Fitting a minibinder to a DUF2218 protein

How can a small protein cover a surface where charged, polar and oily groups sit side by side? Burying nonpolar atoms is generally favorable, but a polar group stripped of water needs a new partner. The target, a DUF2218 domain-containing protein from Paracoccus, poses this problem with a largely helical site that mixes histidines, lysines, arginines and acidic residues with hydrophobic side chains.

The target sequence is: MQEQSLRTGRFETPNAAKYVTQLCKHFGHKVPASIEGNRGQVTFAIGAAVMVADDAALTVTLSGSDAEALAQMQQTIDDHLQRFAFREDFSGMTWGAAT

The starting binder, 94 residues long, is: SIFDEKEVLKKGLKSFEQMLSDGMTEGTPEELLDDFMKDRIQLAKLLSPNKKLTKEQKEYFKLMKKLMKKNPKEVEKLVKKGKKEYAKKLKKSQ

In silico complex, binder last:
């Protein structure tokens, strides 16, 4: 049975739905990605990301087999949001502890 | 090098155009090319079970960056097109 660790990040923004679309479209060129309503999912070789938007925030939940996988995906999400959300002076999501 | 340089450049320009179409259009052509190369390296690591690039992959991305830098007019053309197309999308969403 596979064990998975989770890590959740939050970015307060009125533009969360746009970022879900941008992230899923961008990663979807290379990996499985889907969007349904305000929720997106992307699957990497080392784990997965679930992205949820509401009027106040973007929430990203990462799942992976170890801390290194989570850290790498976390950095990738932050780096991409810095590029997509440059007008909001993005400086990283607020990431919770791995569980 | 074991790579076909024409194919490396072609793939690089195509993937760069895709990045721009995704809305990564803010910056100079040089800044956007740097962002592009970082993006490609990050994705390659996420697709690798051991989270690392092979020596062959490192050489591939180094060559791609070199070839794209040697073709600044092609890069600038894609950036100009990408900025226009993204601006058009923003108007439609208003």

All structures and binding outcomes here come from computation, not from measurement. Each trial changes the binder and is compared with the best design so far, initially the starting sequence.

Binder D22, in helix 1, hydrogen-bonds to target H26 and H29, while binder L47, in helix 2, rests against target V31. Would D22A with L47N make the binder better? Probably not; it looks far worse. A22 touches target H26 and F84 but loses the histidine hydrogen bonds, and N47 bonds to the backbone of target A45. Losing the carboxylate is a plausible cause, though the changes are not separated.

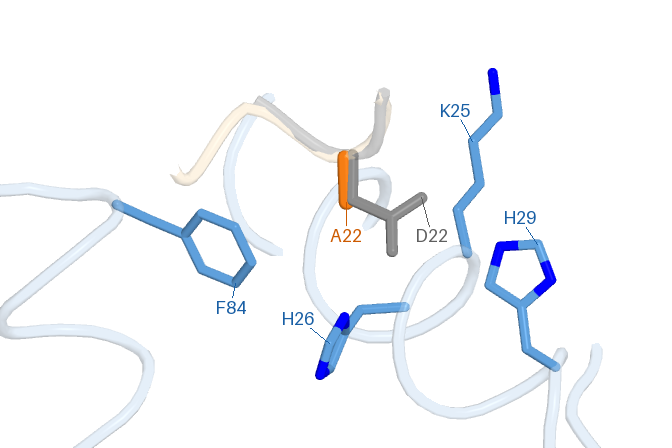
D22A is shown with target K25, H26, H29 and F84, with the old side chain gray, the new one orange and target residues blue. Each close-up shows one of several predicted models, with close polar atoms joined by dashes; the text counts only contacts that most of the models share.

Binder Q18, also in helix 1, lies against target H29, a hydrogen-bond partner of binder D22. If we introduced Q18E and D22E, should we expect the binder to improve? No, expect a large decline. The glutamates keep the old contacts, but binder M19 loses its packing against target H26. A longer acid at position 22 may displace the helix, although Q18E could also contribute.

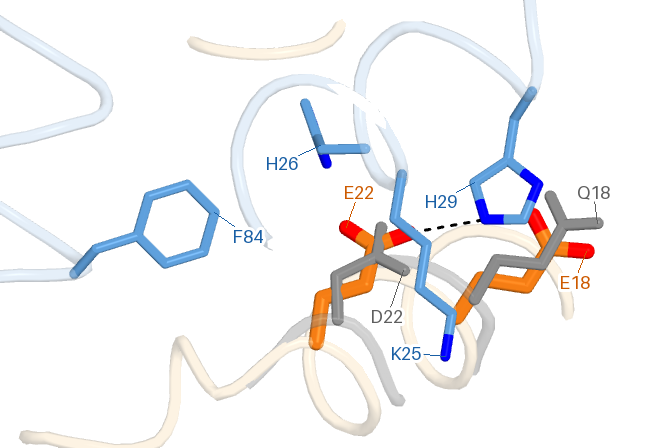
D22E and Q18E are shown with target K25, H26, H29 and F84.

Binder loop residue M24 nestles among target H26, H80, R83 and F84; binder P49, in another loop, grazes target I46. Is M24Y with P49Y expected to enhance or reduce affinity? It is expected to reduce it. Y24 loses target H26, while Y49 meets target A45 and binder D35 gains a salt bridge to target R83. Perhaps a rigid ring fits the cluster less well than flexible methionine.

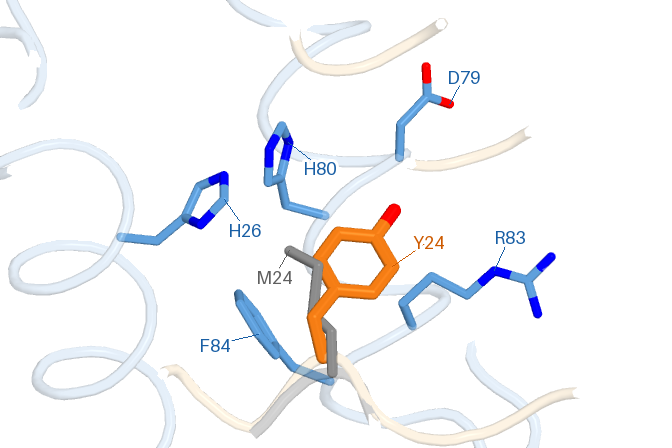
M24Y is shown with target H26, D79, H80, R83 and F84.

Binder Q42, in helix 2, touches target T76 and hydrogen-bonds to target D79; binder Y86, in helix 4, brushes target K18 and Q22. Do Q42M and Y86N make the binder stickier? No, it is predicted to be less sticky. M42 lies against target T76 and D79 without the hydrogen bond, and N86 has no lasting contact. Leaving the target acid without its amide partner may be part of the cost.

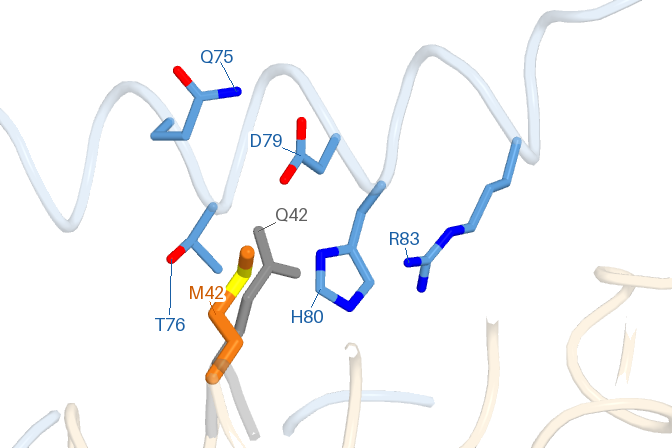
Q42M is shown with target Q75, T76, D79, H80 and R83.

Binder D35, in helix 2, makes a backbone hydrogen bond with target R83. Does D35N affect binding? It seems to: predicted binding weakens. N35 sits against the arginine without that bond, and removing a negative charge beside it plausibly reduces attraction.

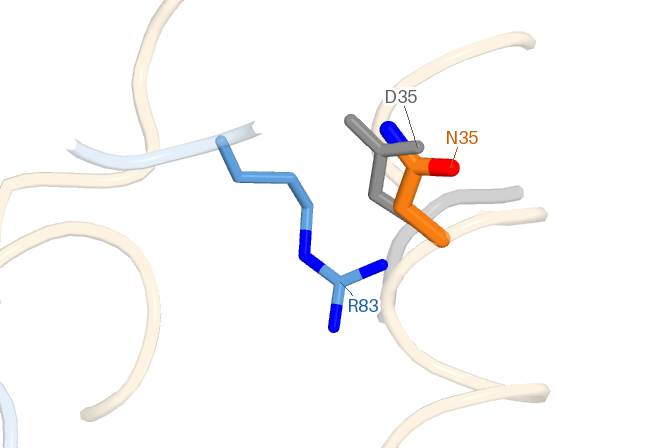
D35N is shown with target R83.

In helix 2, binder L43 touches target F27. Binder L46 sits among target F44, I46, Q72, M73 and T76, with a backbone-to-backbone hydrogen bond to target A45. Would L43R with L46D make the binder better? Probably not; it looks much worse. The variant cannot be placed reliably, so its contacts are unknown. Putting charges against these hydrophobic groups is likely to be costly.

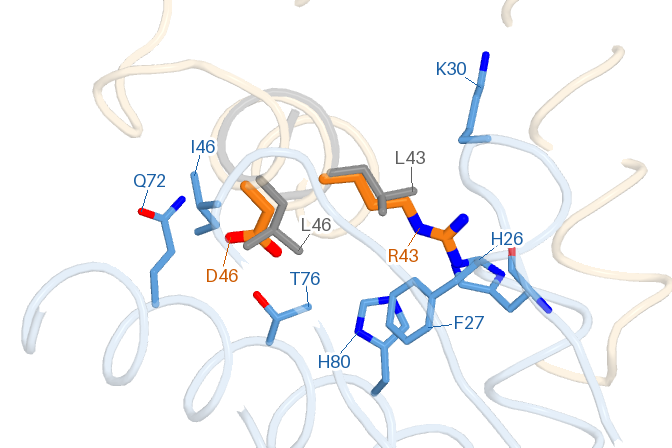
L46D and L43R are overlaid on the earlier design's pose with target H26, F27, K30, I46, Q72, T76 and H80.

Binder loop residue E26 touches target F86 and forms a salt bridge with target R87, while binder D35 has its backbone bond to target R83. If we introduced E26G and D35N, should we expect improvement? Yes, improvement is expected, and both changes carry forward. G26 only grazes target F86, and N35 rests against target R83. Since D35N alone was unfavorable, the gain appears to depend on glycine. The contacts do not explain it; the loop may adopt a more comfortable backbone shape.

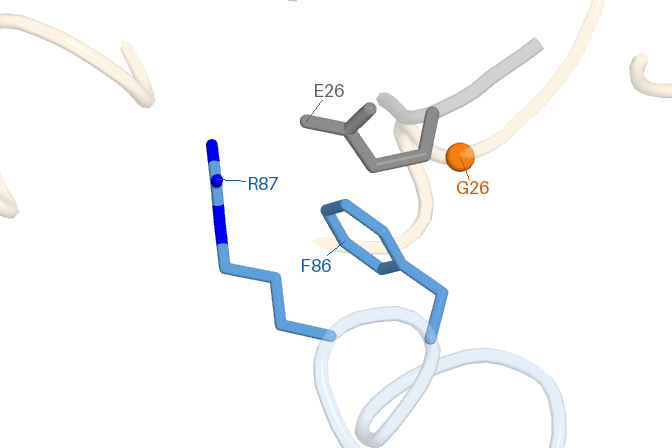
E26G is shown with target F86 and R87.

Binder G26 now makes only glancing contact with target F86. Is G26A expected to enhance or reduce affinity? It is expected to reduce it sharply. A26 packs against target F86, but binder Q42 loses a hydrogen bond to target R83. Glycine allows backbone angles that strain alanine and glutamate alike, which could explain its advantage over both.

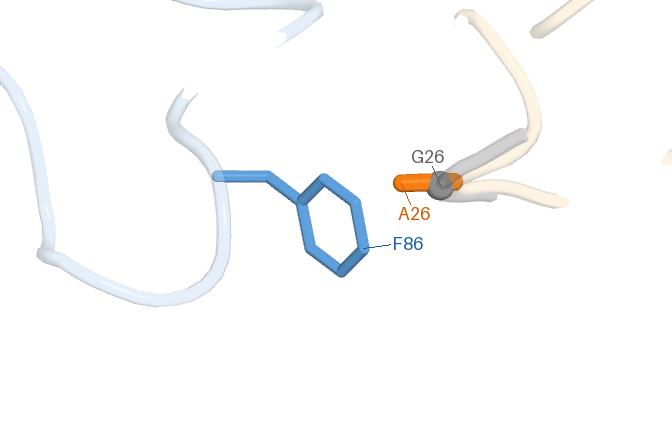
G26A is shown with target F86.

Binder G23, in the same loop, skims target Q22, R83, F84 and F86. Does G23W make the binder stickier? No, it is predicted to be far less sticky. W23 presses against target H26, R83 and F84, while binder M24 loses target H26 and H80. The bulky ring probably crowds out its neighbor, a cost that a new backbone bond between binder L46 and target I46 apparently cannot repay.

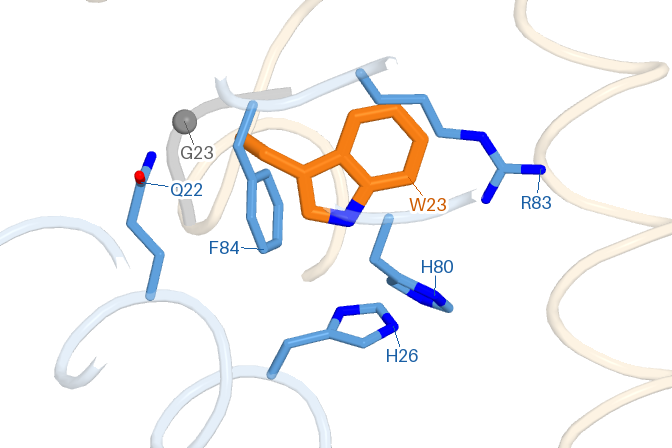
G23W is shown with target Q22, H26, H80, R83 and F84.

Binder D22 bonds to target H26 and H29, and binder L46 fits against target F44, I46, Q72 and T76. Does D22A with L46Q affect binding? It seems to: predicted binding weakens greatly. No dependable bound arrangement emerges. One change removes hydrogen-bonding groups and the other makes an oily contact polar, so either or both could be responsible.

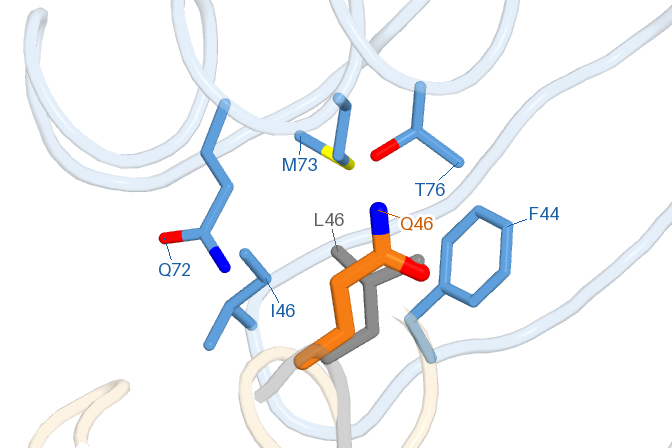
L46Q is overlaid on the earlier design's pose with target F44, I46, Q72, M73 and T76.

Besides bonding to those histidines, binder D22 touches target F84 and makes a backbone bond with target Q22. Would D22H make the binder better? Probably not; it looks far worse. The binder's placement becomes uncertain, and this time position 22 alone is responsible. A larger, mostly neutral ring probably cannot replace a compact carboxylate.

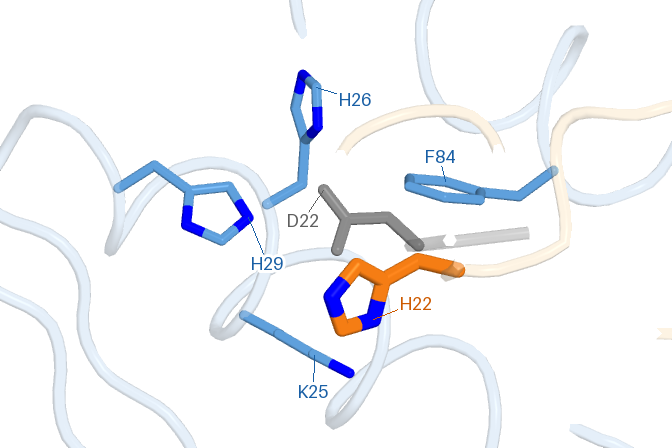
D22H is overlaid on the earlier design's pose with target K25, H26, H29 and F84.

Binder M24 contacts target H26, H80, R83 and F84, while binder Y86 brushes target K18, Q22 and R87. If we introduced M24L and Y86M, should we expect improvement? No, expect a steep decline. L24 misses target H80, and M86 finds no stable partner. Binder D22 also loses its contacts with target Q22 and F84, and binder Q42 its bond to target R83. Branched leucine may lack methionine's reach, but losing the tyrosine could matter too.

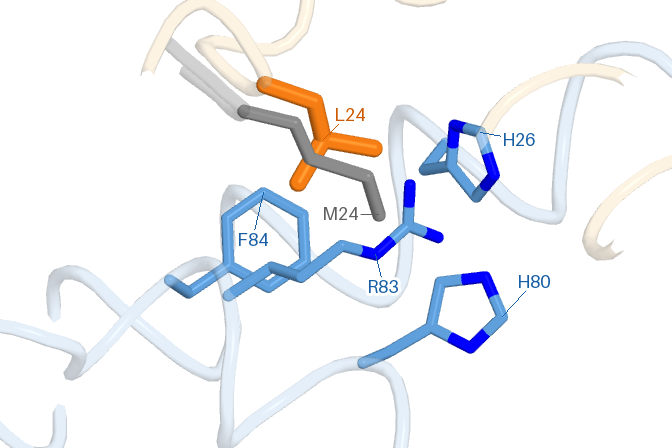
M24L is shown with target H26, H80, R83 and F84.

Binder L43 leans on target F27. Is L43I expected to enhance or reduce affinity? It is expected to enhance it, and the change joins the best design so far. I43 keeps target F27 and adds packing against target K30. Branching nearer the backbone seems to improve the fit while keeping the side chain hydrophobic.

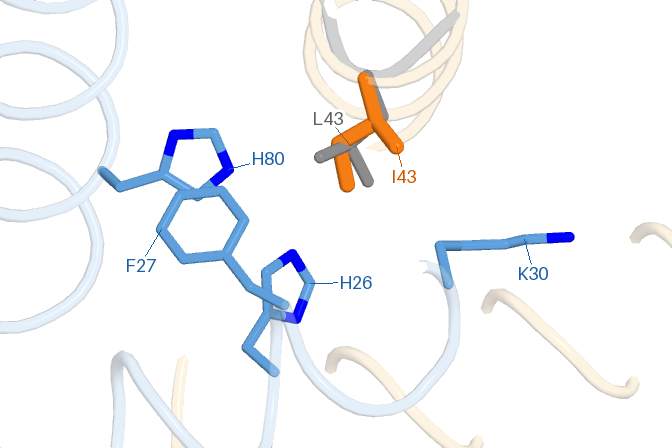
L43I is shown with target H26, F27, K30 and H80.

In this design, binder D22 forms a salt bridge with target K25 as well as bonding to target H26 and H29. Does D22H make this version stickier? No, it is predicted to be much less sticky. Again there is no trustworthy placement. Histidine lacks the negative charge that probably suits this lysine and its neighboring histidines.

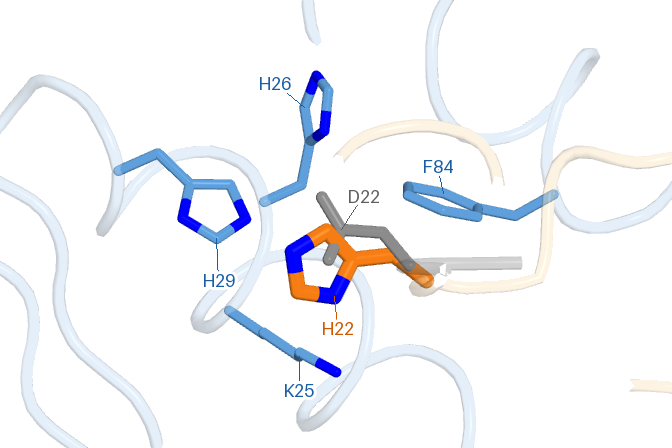
D22H is overlaid on the earlier design's pose beside target K25, H26, H29 and F84.

Binder S21, in helix 1, just reaches target K25, and binder L46 lies among target F44, I46, Q72 and T76. Does S21Q with L46Y affect binding? It seems to: predicted binding is far weaker. The complex is too uncertain to assign contacts. Tyrosine may be too large for the leucine's niche, though S21Q cannot be ruled out.

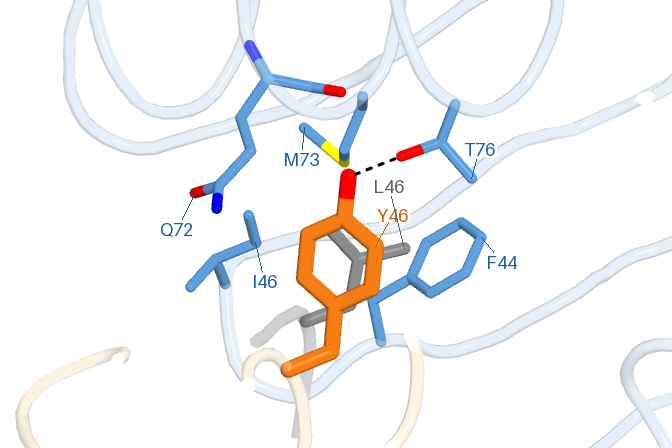
L46Y is shown with target F44, I46, Q72, M73 and T76.

Binder S21 still grazes target K25, while binder A87, in helix 4, has no regular target contact. Would S21D with A87E make the binder better? Probably, yes, and both changes are kept. D21 forms a salt bridge with target K25, and E87 with target R87. Binder Q42 gains packing against target T76, while binder D22 loses its backbone bond to target Q22. Charge pairing is the likely benefit, but neither change can be credited separately.

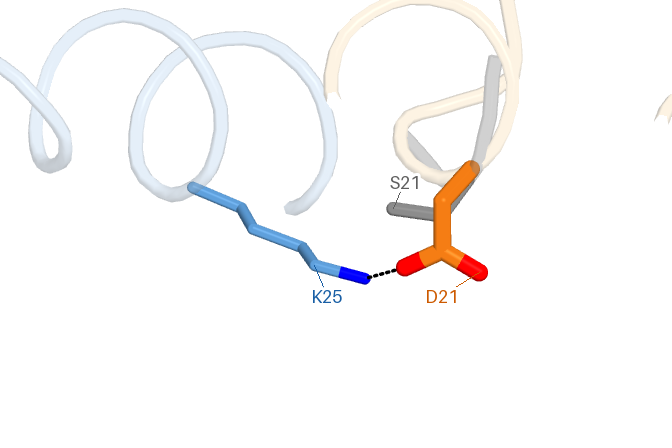
S21D is shown with target K25.

Binder Y60, in helix 3, and binder P72, in helix 4, make no sustained contact with the target. If we introduced Y60E and P72K, should we expect improvement? No, expect no meaningful change, so neither is kept. Binder D22 regains its backbone bond to target Q22 and binder L90 meets target R87, but the new side chains stay off the interface, which probably explains the result.

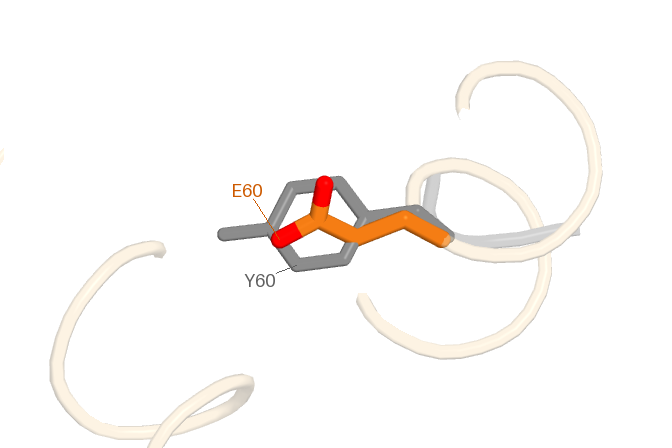
Y60E is shown, with no target residue near enough to draw.

Binder L47 rests against target V31. Is L47A expected to enhance or reduce affinity? It is expected to do neither, and leucine stays. A47 only brushes target V31 and A45. Binder Q42 loses its packing against target T76, while binder D22 recovers its backbone bond to target Q22. The leucine's packing thus seems to contribute little.

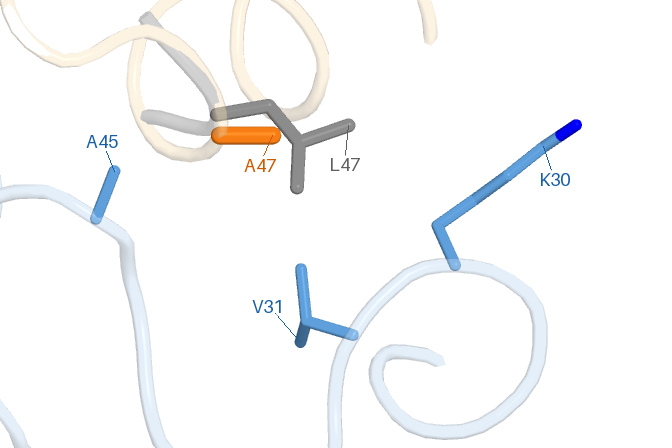
L47A is shown with target K30, V31 and A45.

Binder Y60 has no consistent partner on the target. Does Y60E alone affect binding? It doesn't appear to in the prediction, and it is not kept. Binder D22 again recovers its backbone bond to target Q22, but E60 is probably too distant to matter.

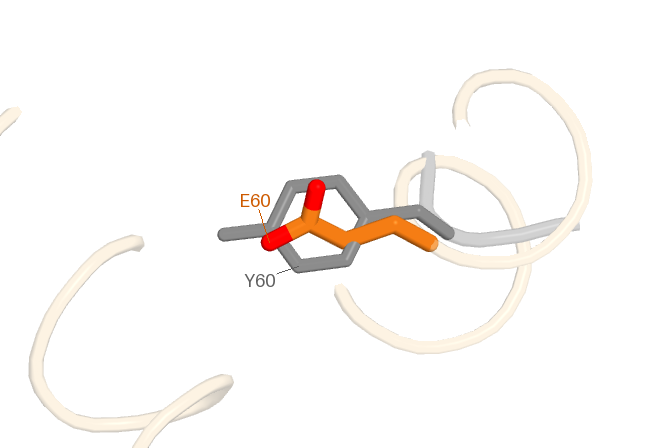
Y60E is shown, with no target residue within drawing range.

The best design overall carries S21D, E26G, D35N, L43I and A87E. It is predicted to be far better than the start, with a confidently modelled interface.

Its sequence is: SIFDEKEVLKKGLKSFEQMLDDGMTGGTPEELLDNFMKDRIQIAKLLSPNKKLTKEQKEYFKLMKKLMKKNPKEVEKLVKKGKKEYEKKLKKSQ

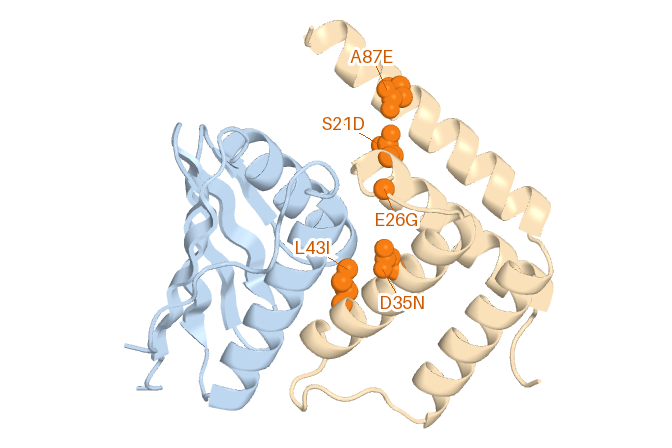
The whole final complex is shown with the target pale blue, the binder pale orange and side chains that differ from the start as orange spheres.

The predictions favor a compact acid at binder position 22, where aspartate engages target K25, H26 and H29. They also favor flexible methionine at binder 24 against target H26, H80, R83 and F84, isoleucine at binder 43 against target F27 and K30, and leucine at binder 46 beside target F44 and I46. Binder Q42 offers an amide to target D79 and R83. The evidence for positions 24, 42 and 46 comes only from paired changes, and binder D39, which bonds to target H26 and H80, remains untested.

Around this core, the predictions favor glycine at binder 23 and 26 and, taken together, acids at binder 21 and 87 facing target K25 and R87. Binder positions 47, 60 and 72 tolerate the alanine, glutamate and lysine tried there, respectively. The predictions argue against replacing binder D22, adding side chains at the loop glycines, or putting charged, polar or bulky aromatic groups at binder 46. An added contact is not enough if it disturbs those already in place.